A study of a small helical binder and the groove it must fill

A binder for this site must solve two chemical problems at once. Much of the surface is greasy, lined with methionine, leucine, valine and phenylalanine side chains, and calls for close, water-excluding contact. Yet at one edge sit two acidic residues, with exposed backbone nearby, and there the binder needs charge and hydrogen bonds in the right places. The target is an anti-sigma factor antagonist from Actinokineospora spheciospongiae, and the binder is a minibinder of 64 residues built from three helices. Every structure and every outcome below is computed; none is measured in a laboratory.

Target sequence: MHGNLIDVRVDKTTSHVVVHISGELDMVTAPVVNTALDTATATSGDRALVIDLTALSFMGSTGLAMLLETRQRCVDNGRGFAVVSPSGSPPRRALEVTGLFPVMCVEETVTAGVRRTGMGGYVNGRTKPRPGG
Starting binder sequence: MSEAEKFARRIFEKLFKSMSEEDKRILLALLAGAYEELKGQPEYEKEREEYEAAIKIIAELIEE

Folding the sequences together gives this model.
């Protein structure tokens, strides 16, 4: 029984950093994940960030807040951002029941998440220059 | 306040730096809605406890 265990694995490519989170992301385990996310972004240059939640069995409100805050930092710094959470998974349900699913740009697979971040300035963040300009 | 609660509060504080007052209240309403939707479902008790804690944190931060 591994109720509060959490694991974070980071894979870097030339253009992306993929952060795989497994276990239960709750108020107790969130600090470990936050530290890993901060480290991954701080050491990845301008790589796009893909957060893979495929193996999460639980995600509470603290995890949702961490995703929103991380997304905002990516937007502010012009970094690509995507979340991977398959249909029927606990993190997907959390995003749906809170109404945050459309905000978060969720994809089904890491491959789709990587493709999503390659779409330039349209990935749920900074947009193209203002109208008239 | 527990260490977990202190951390959760810090995350919401960071998130709020980029949010308008209107957006903060919308987030509160979304979490309250999720809390109510999961009510009476024993398999979601842990989620509901986290949503309740977040609702209290957010309400306090808005008052500041």
């Amino acid at each position: 029984m591994h109720g509060n265990l959490i694991d974070v694995r980071v894979d870097k490519t030339t253009s992306h950093v993929v952060v795989h989170i497994s276990g239960e992301l709750d108020m107790v385990t969130a600090p470990v994940v936050n530290t890993a996310l901060d480290t991954a972004t701080a050491t990845s240059g301008d790589r796009a960030l893909v957060i893979d939640l495929t193996a999460l069995s639980f995600m509470g409100s603290t995890g949702l807040a961490m995703l929103l805050e991380t997304r905002q930092r990516c937007v502010d710094n012009g970094r690509g951002f995507a979340v991977v959470s398959p249909s029927g998974s606990p993190p997907r349900r959390a995003l749906e029941v809170t109404g945050l699913f459309p905000v978060m740009c969720v994809e089904e697979t890491v491959t789709a998440g990587v493709r999503r971040t390659g779409m330039g300035g349209y990935v749920n963040g900074r947009t193209k220059p203002r109208p008239g300009g | 306040m527990s260490e977990a609660e202190k951390f959760a509060r810090r995350i919401f504080e960071k998130l709020f730096k980029s949010m308008s007052e209107e957006d903060k209240r919308i987030l509160l309403a979304l979490l309250a809605g999720a809390y109510e939707e999961l009510k009476g479902q024993p398999e979601y008790e842990k989620e509901r406890e986290e949503y309740e804690a977040a609702i209290k944190i957010i309400a306090e931060l808005i008052e500041e």

In the starting model, the binder's helix 1 lies along target residues from M27 to Q72, helix 2 faces V97 and T98, and helix 3 reaches E24, D26, F58 and S61. This design is the first incumbent. Each mutant changes two binder residues, and it replaces the incumbent only if it is predicted to be better.

What happens when the binder carries A8G + E37N? A8, on helix 1, lightly touches the target's M27 and T62, while E37, on helix 2, rests against V97. The pair is predicted to be harmful, and the incumbent stays. G8 keeps only a faint touch on T62 and N37 only a faint one on V97, although the binder's L30 now reaches L100. Lost side-chain bulk at both positions may be the reason.

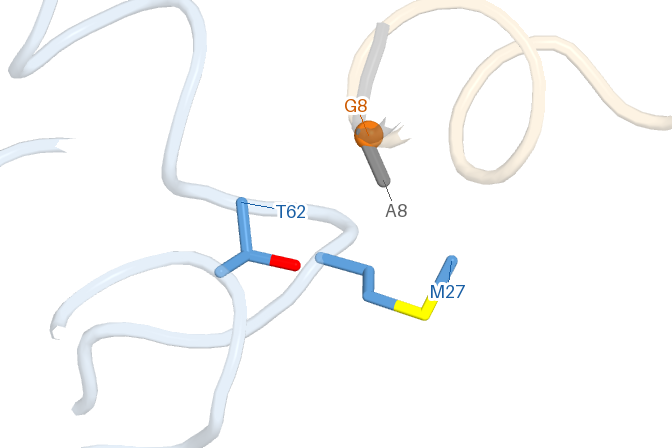
The change A8G, with the old side chain in gray, the new residue in orange and the target's M27 and T62 in blue. Only one of the repeated predictions is pictured each time, with dashes for its possible hydrogen bonds; the discussion ignores those that don't recur across predictions.

Next, Y44N + E47Q. Y44, in a loop, lies against the target's R93, and E47, on helix 3, pairs its negative charge with the same arginine while covering F58. Can neutral, polar side chains do these jobs? The predicted effect is negative, so the incumbent stays. N44 has no steady contact; Q47 still covers F58 and hydrogen-bonds to the backbone of M59. The likely cost is the weaker hold on R93.

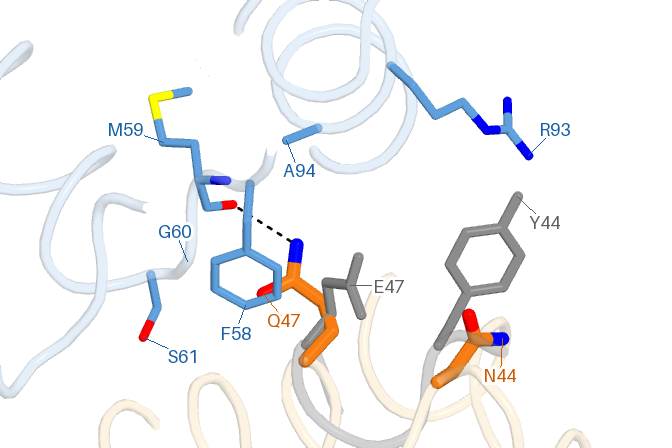
The changes Y44N and E47Q, shown with the target's F58, M59, G60, S61, R93 and A94.

Consider F7Y + K46F. F7, on helix 1, is buried against A30, P31, N34 and T62 of the target; K46, on helix 3, forms salt bridges with E24 and D26 and also covers F58. Does a hydroxyl at 7, with an aromatic ring at 46, suit the site? The mutant is predicted to be strongly damaging, and the incumbent stays. Y7 gains a hydrogen bond to N34, but F46 turns to M1, H2 and F58. A plausible reason is that phenylalanine has no charge to offer the two acids.

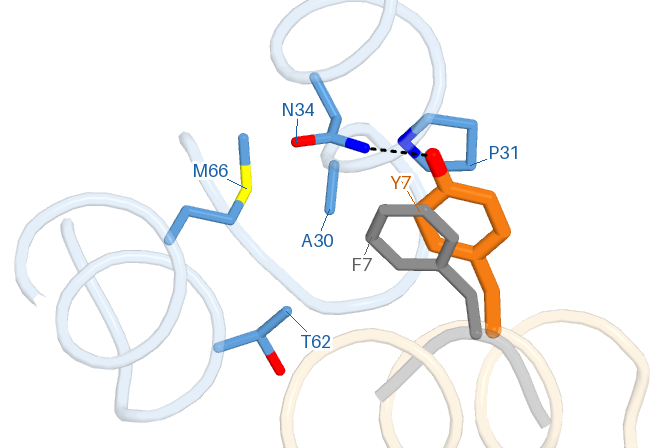
The change F7Y, shown with the target's A30, P31, N34, T62 and M66.

How does F7Y fare beside E50K? F7 has the contacts just described. E50, on helix 3, sits close to D26 despite their matching charges, touches M27 and G60, and its side chain hydrogen-bonds to the target backbone at M27, S61 and T62. Its own backbone also bonds to S61. The predicted effect is strongly negative; the incumbent stays. The new contacts can't be read, because the model doesn't settle on a reliable placement, so the cause remains open.

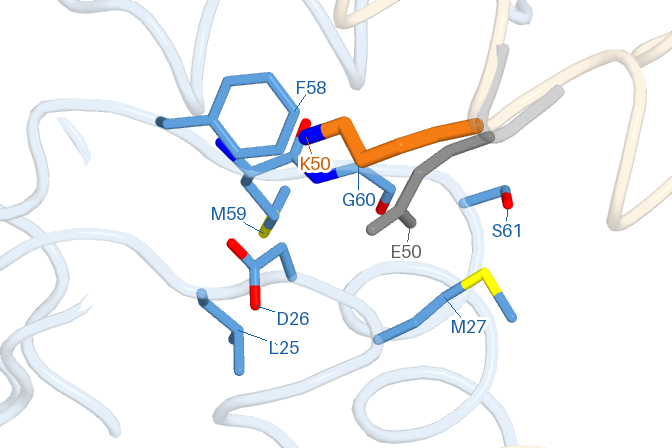
The change E50K, laid onto the earlier design's pose, with the target's L25, D26, M27, F58, M59, G60 and S61.

Would larger hydrophobic side chains fill the groove better, as in L15F + A34M? L15, on helix 1, covers L68 and E69 of the target, and A34, on helix 2, nestles against V97 and T98. The pair is predicted to be very harmful, and the incumbent is kept. No trustworthy binding arrangement emerges, so there are no new contacts to compare. Both new side chains are bulkier, and crowding is one possible explanation.

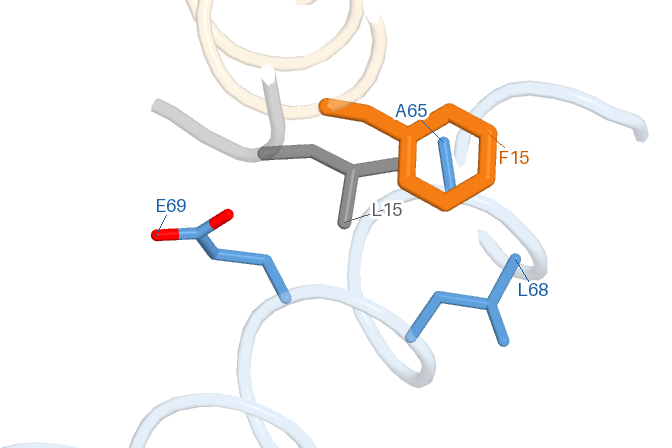
The change L15F, shown with the target's A65, L68 and E69.

Now try A8K + I11F, two changes on helix 1. A8 only grazes M27 and T62, while I11 is set against A65 and M66 of the target. Is there room for more? The prediction says this is badly damaging, and the incumbent stays. The modelled placement is again too uncertain to interpret. Added size at both positions is a reasonable suspect, but the pair can't show which change matters.

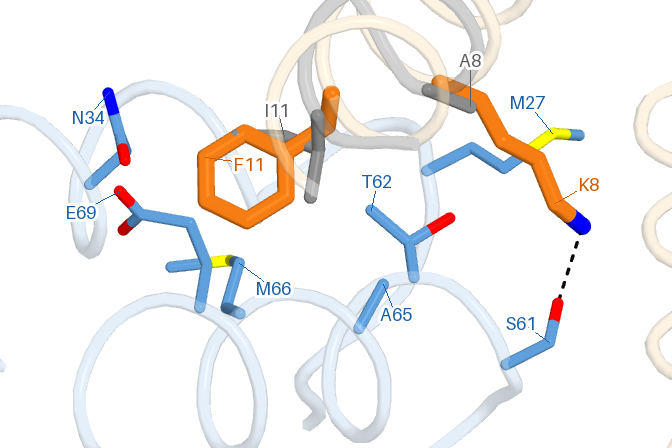
The changes A8K and I11F, shown with the target's M27, N34, S61, T62, A65, M66 and E69.

What of A8Y + E50H? Here the small A8, with its light touch on M27 and T62, becomes a large aromatic, and E50, with its hydrogen bonds to the target backbone at M27, S61 and T62, becomes histidine. The mutant is predicted to be highly disadvantageous; the incumbent holds. With no dependable pose, the contacts leave the result unexplained.

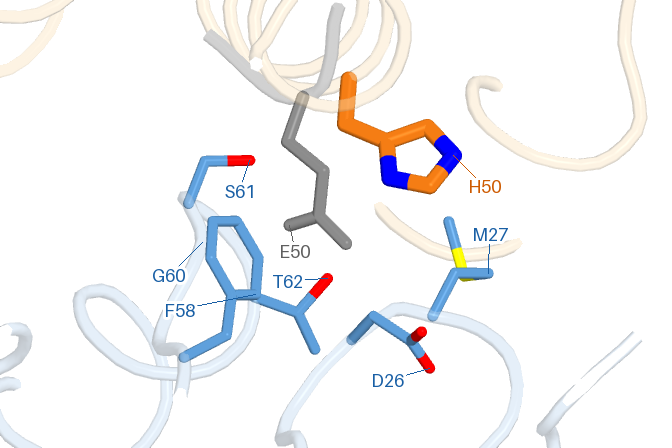
The change E50H, shown with the target's D26, M27, F58, G60, S61 and T62.

Can a short polar residue stand in for the lysine, as in L27F + K46S? L27, on helix 2, brushes the target's L68, and K46 holds E24 and D26 through salt bridges while covering D26 and F58. The predicted effect is strongly negative, and the incumbent remains. F27 does settle onto L68, but S46 keeps only F58, and contacts made by the binder's E5, F7 and S18 fall away. Serine carries no charge, so the lost salt bridges probably contribute.

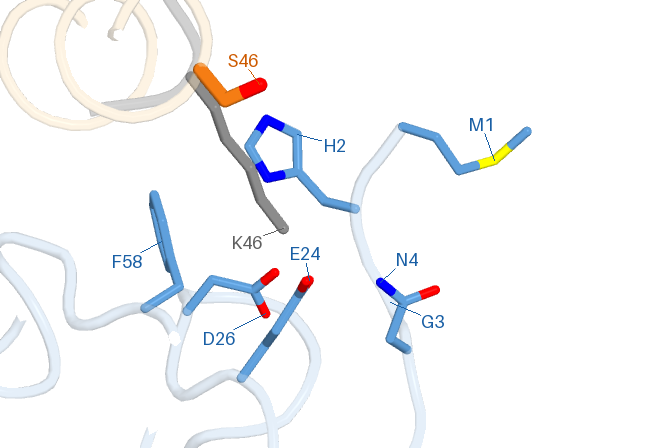
The change K46S, shown with the target's M1, H2, G3, N4, E24, D26 and F58.

E47Q returns, now with Y51M. E47 covers F58 and pairs with R93; Y51, also on helix 3, lies against S61, L64 and T98 of the target. Does the site notice? Barely: the pair is predicted to be tolerated, neither gaining nor losing appreciably, and the incumbent stays. Q47 keeps F58 and bonds to the backbone of M59, while M51 touches S61, V97 and T98 only lightly. Methionine is still hydrophobic, which may help it pass here.

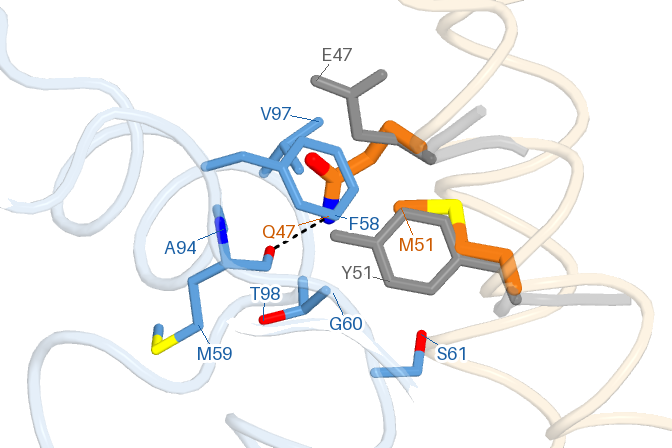
The changes E47Q and Y51M, shown with the target's F58, M59, G60, S61, A94, V97 and T98.

Suppose position 51 turns polar instead, in E37K + Y51N. E37 rests on V97, and Y51 covers S61, L64 and T98. Is a hydrogen-bonding side chain a fair exchange? The mutant is predicted to be severely harmful, and the incumbent is retained. K37 now only skims V97, and N51 hydrogen-bonds to S61 but no longer covers L64 or T98. Asparagine is small and polar, a likely poor match for that greasy patch.

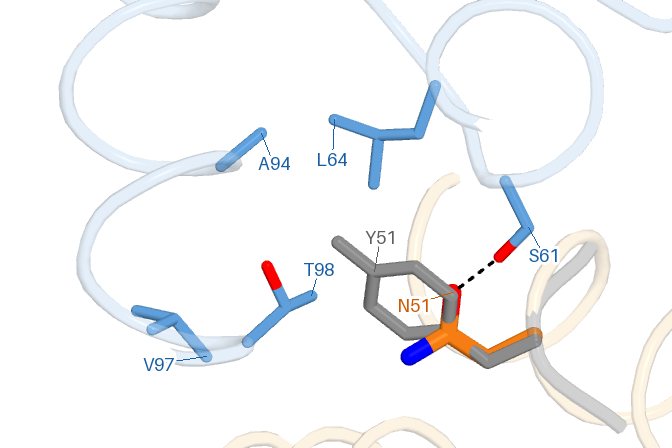
The change Y51N, shown with the target's S61, L64, A94, V97 and T98.

What do E5Y + K46R do? E5, on helix 1, lies on M27 of the target, and K46 makes the salt bridges to E24 and D26. The pair is predicted to be advantageous, and this mutant becomes the new incumbent. Y5 still covers M27, R46 keeps both salt bridges and F58, and F7 loses its contact with T62. The listed contacts hardly change, so they don't fully explain the gain; an aromatic ring in place of a charge beside M27 may help.

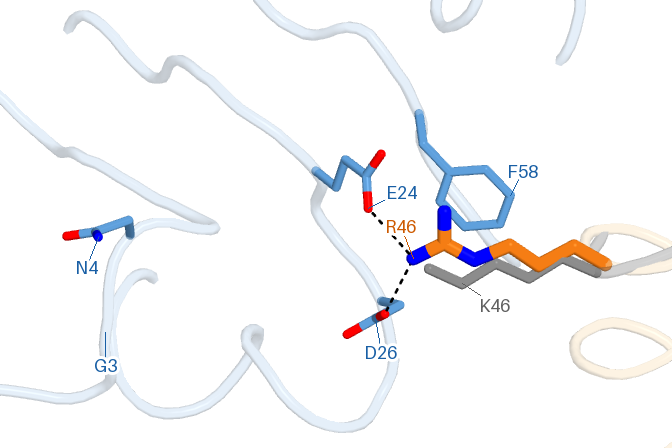
The change K46R, shown with the target's G3, N4, E24, D26 and F58.

With Y5 and R46 now in place, take A8G + E50Q. In this incumbent A8 rests on M27, and E50 still hydrogen-bonds through its side chain to the backbone of M27, S61 and T62, close to D26. Does removing the charge beside D26 bring relief? No: the predicted effect is strongly negative, and the incumbent stays. G8 just grazes T62, and Q50 keeps its own backbone bond to S61 but loses the side-chain bonds. Those lost bonds may outweigh any relief from repulsion.

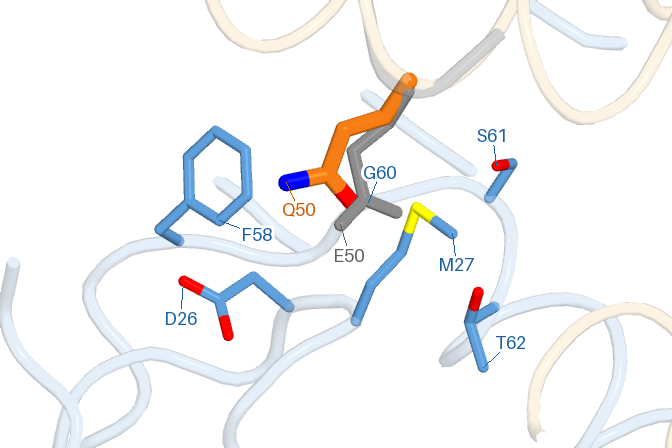
The change E50Q in the mutant that also carries A8G, shown with the target's D26, M27, F58, G60, S61 and T62.

How does E50Q behave beside L15Y? L15 covers L68 and E69, and E50 has the bonds just described. This mutant is predicted to be very damaging, leaving the incumbent in place. Its pose is too unsure for any new contact to be trusted, and the two changes can't be separated.

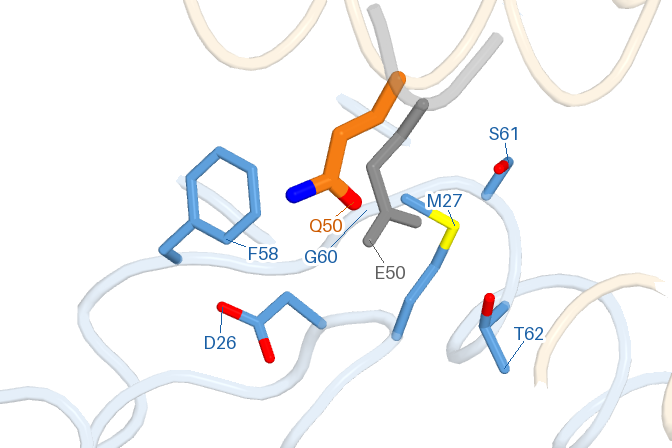
The change E50Q in the mutant that also carries L15Y, shown with the target's D26, M27, F58, G60, S61 and T62.

A cleaner view of position 50 comes from A29E + E50Q, since A29, on helix 2, has no steady contact with the target. What becomes of E50's bonds to the backbone of M27, S61 and T62? The pair is predicted to be harmful, and the incumbent stays. E29 also finds no steady contact. Q50 touches D26, M27, F58 and G60 and keeps its backbone bond to S61, but its side-chain bonds are gone, which is the likeliest cost.

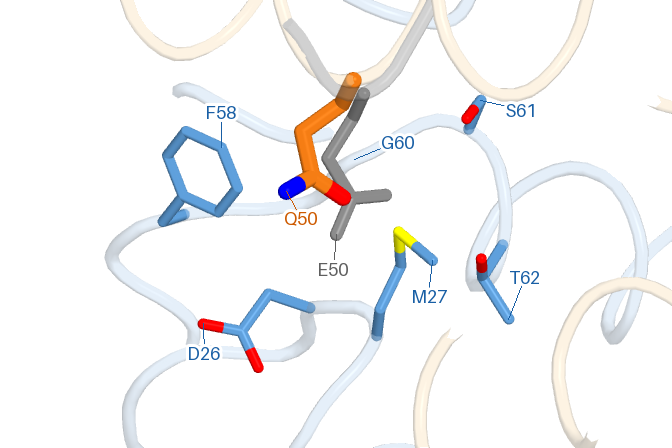
The change E50Q in the mutant that also carries A29E, shown with the target's D26, M27, F58, G60, S61 and T62.

Is the aromatic ring at position 5 essential? Y5M + A54S puts it to the question. Y5 covers M27, and A54, on helix 3, lightly touches S61. The mutant is predicted to be harmless but no real improvement, so the incumbent stays. M5 still covers M27, and S54 gains a hydrogen bond to S61. One hydrophobic side chain replacing another probably explains why so little shifts.

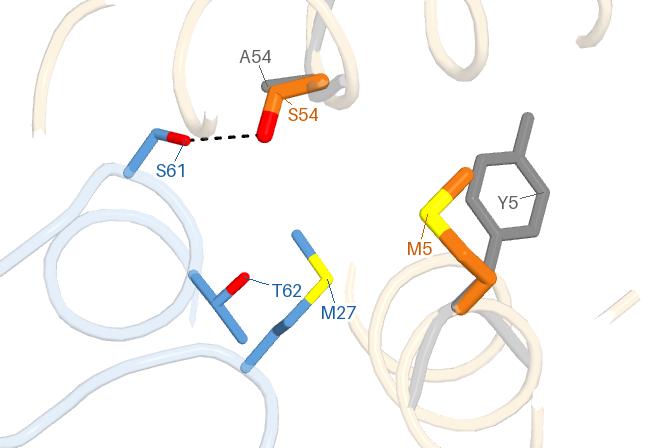
The changes Y5M and A54S, shown with the target's M27, S61 and T62.

Consider L30R + L31F, neighbors on helix 2. L30 slightly touches T98 and L100 of the target, and L31 slightly touches T98. Can a charged residue and an aromatic one do more? The pair is predicted to be helpful, and the mutant becomes the incumbent. R30 hydrogen-bonds to the backbone of G99 and lies on L100, while F31 covers S61, L64 and T98. Faint contacts have become firm ones, a likely source of the gain, though the two changes can't be credited separately.

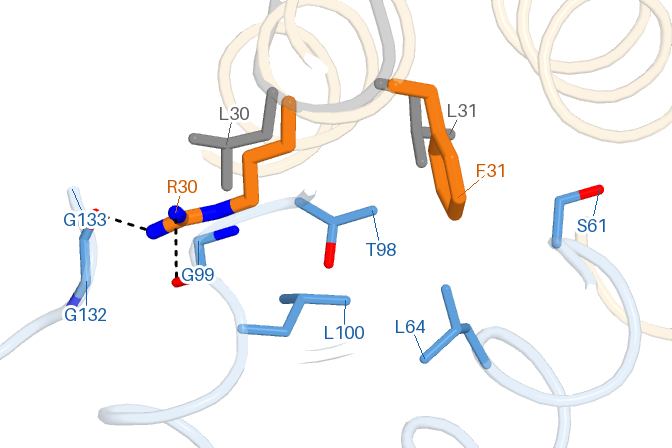
The changes L30R and L31F, shown with the target's S61, L64, T98, G99, L100, G132 and G133.

That mutant is the best design overall, carrying E5Y, K46R, L30R and L31F, and it is predicted to be far better than the start.

Final binder sequence: MSEAYKFARRIFEKLFKSMSEEDKRILLARFAGAYEELKGQPEYEREREEYEAAIKIIAELIEE

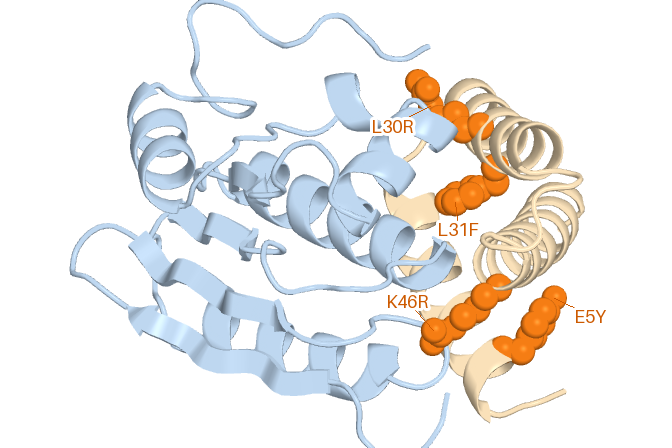
The whole final complex, with the target in pale blue, the binder in pale orange and the side chains that differ from the start as orange spheres.

What, then, does this target want from a binder? The predictions favor a positive charge at position 46, facing E24 and D26: lysine and arginine both keep the salt bridges, while the mutants with phenylalanine or serine there fare far worse. They favor glutamate at 50 despite nearby D26, because its side chain bonds to the target backbone; lysine, histidine and glutamine all appear in poorer mutants, though always beside a second change.

Along helix 1, the predictions favor a hydrophobic residue at 5 over M27, phenylalanine at 7, alanine at 8 and leucine at 15. Glycine, lysine and tyrosine at 8, and phenylalanine and tyrosine at 15, all belong to losing pairs, so neither position is proven alone. On helix 2, arginine at 30 and phenylalanine at 31 are favored together, to reach G99, L100, S61 and L64. Position 51 seems to want a hydrophobic surface: methionine passes in its pair, whereas asparagine sits in a poor one. Glutamine at 47 also passes in one pair, which hints that tyrosine at 44, against R93, matters more.

What the predictions advise against is removing the charge at 46, trading away the glutamate at 50, or adding bulk to helix 1 where it already fits closely.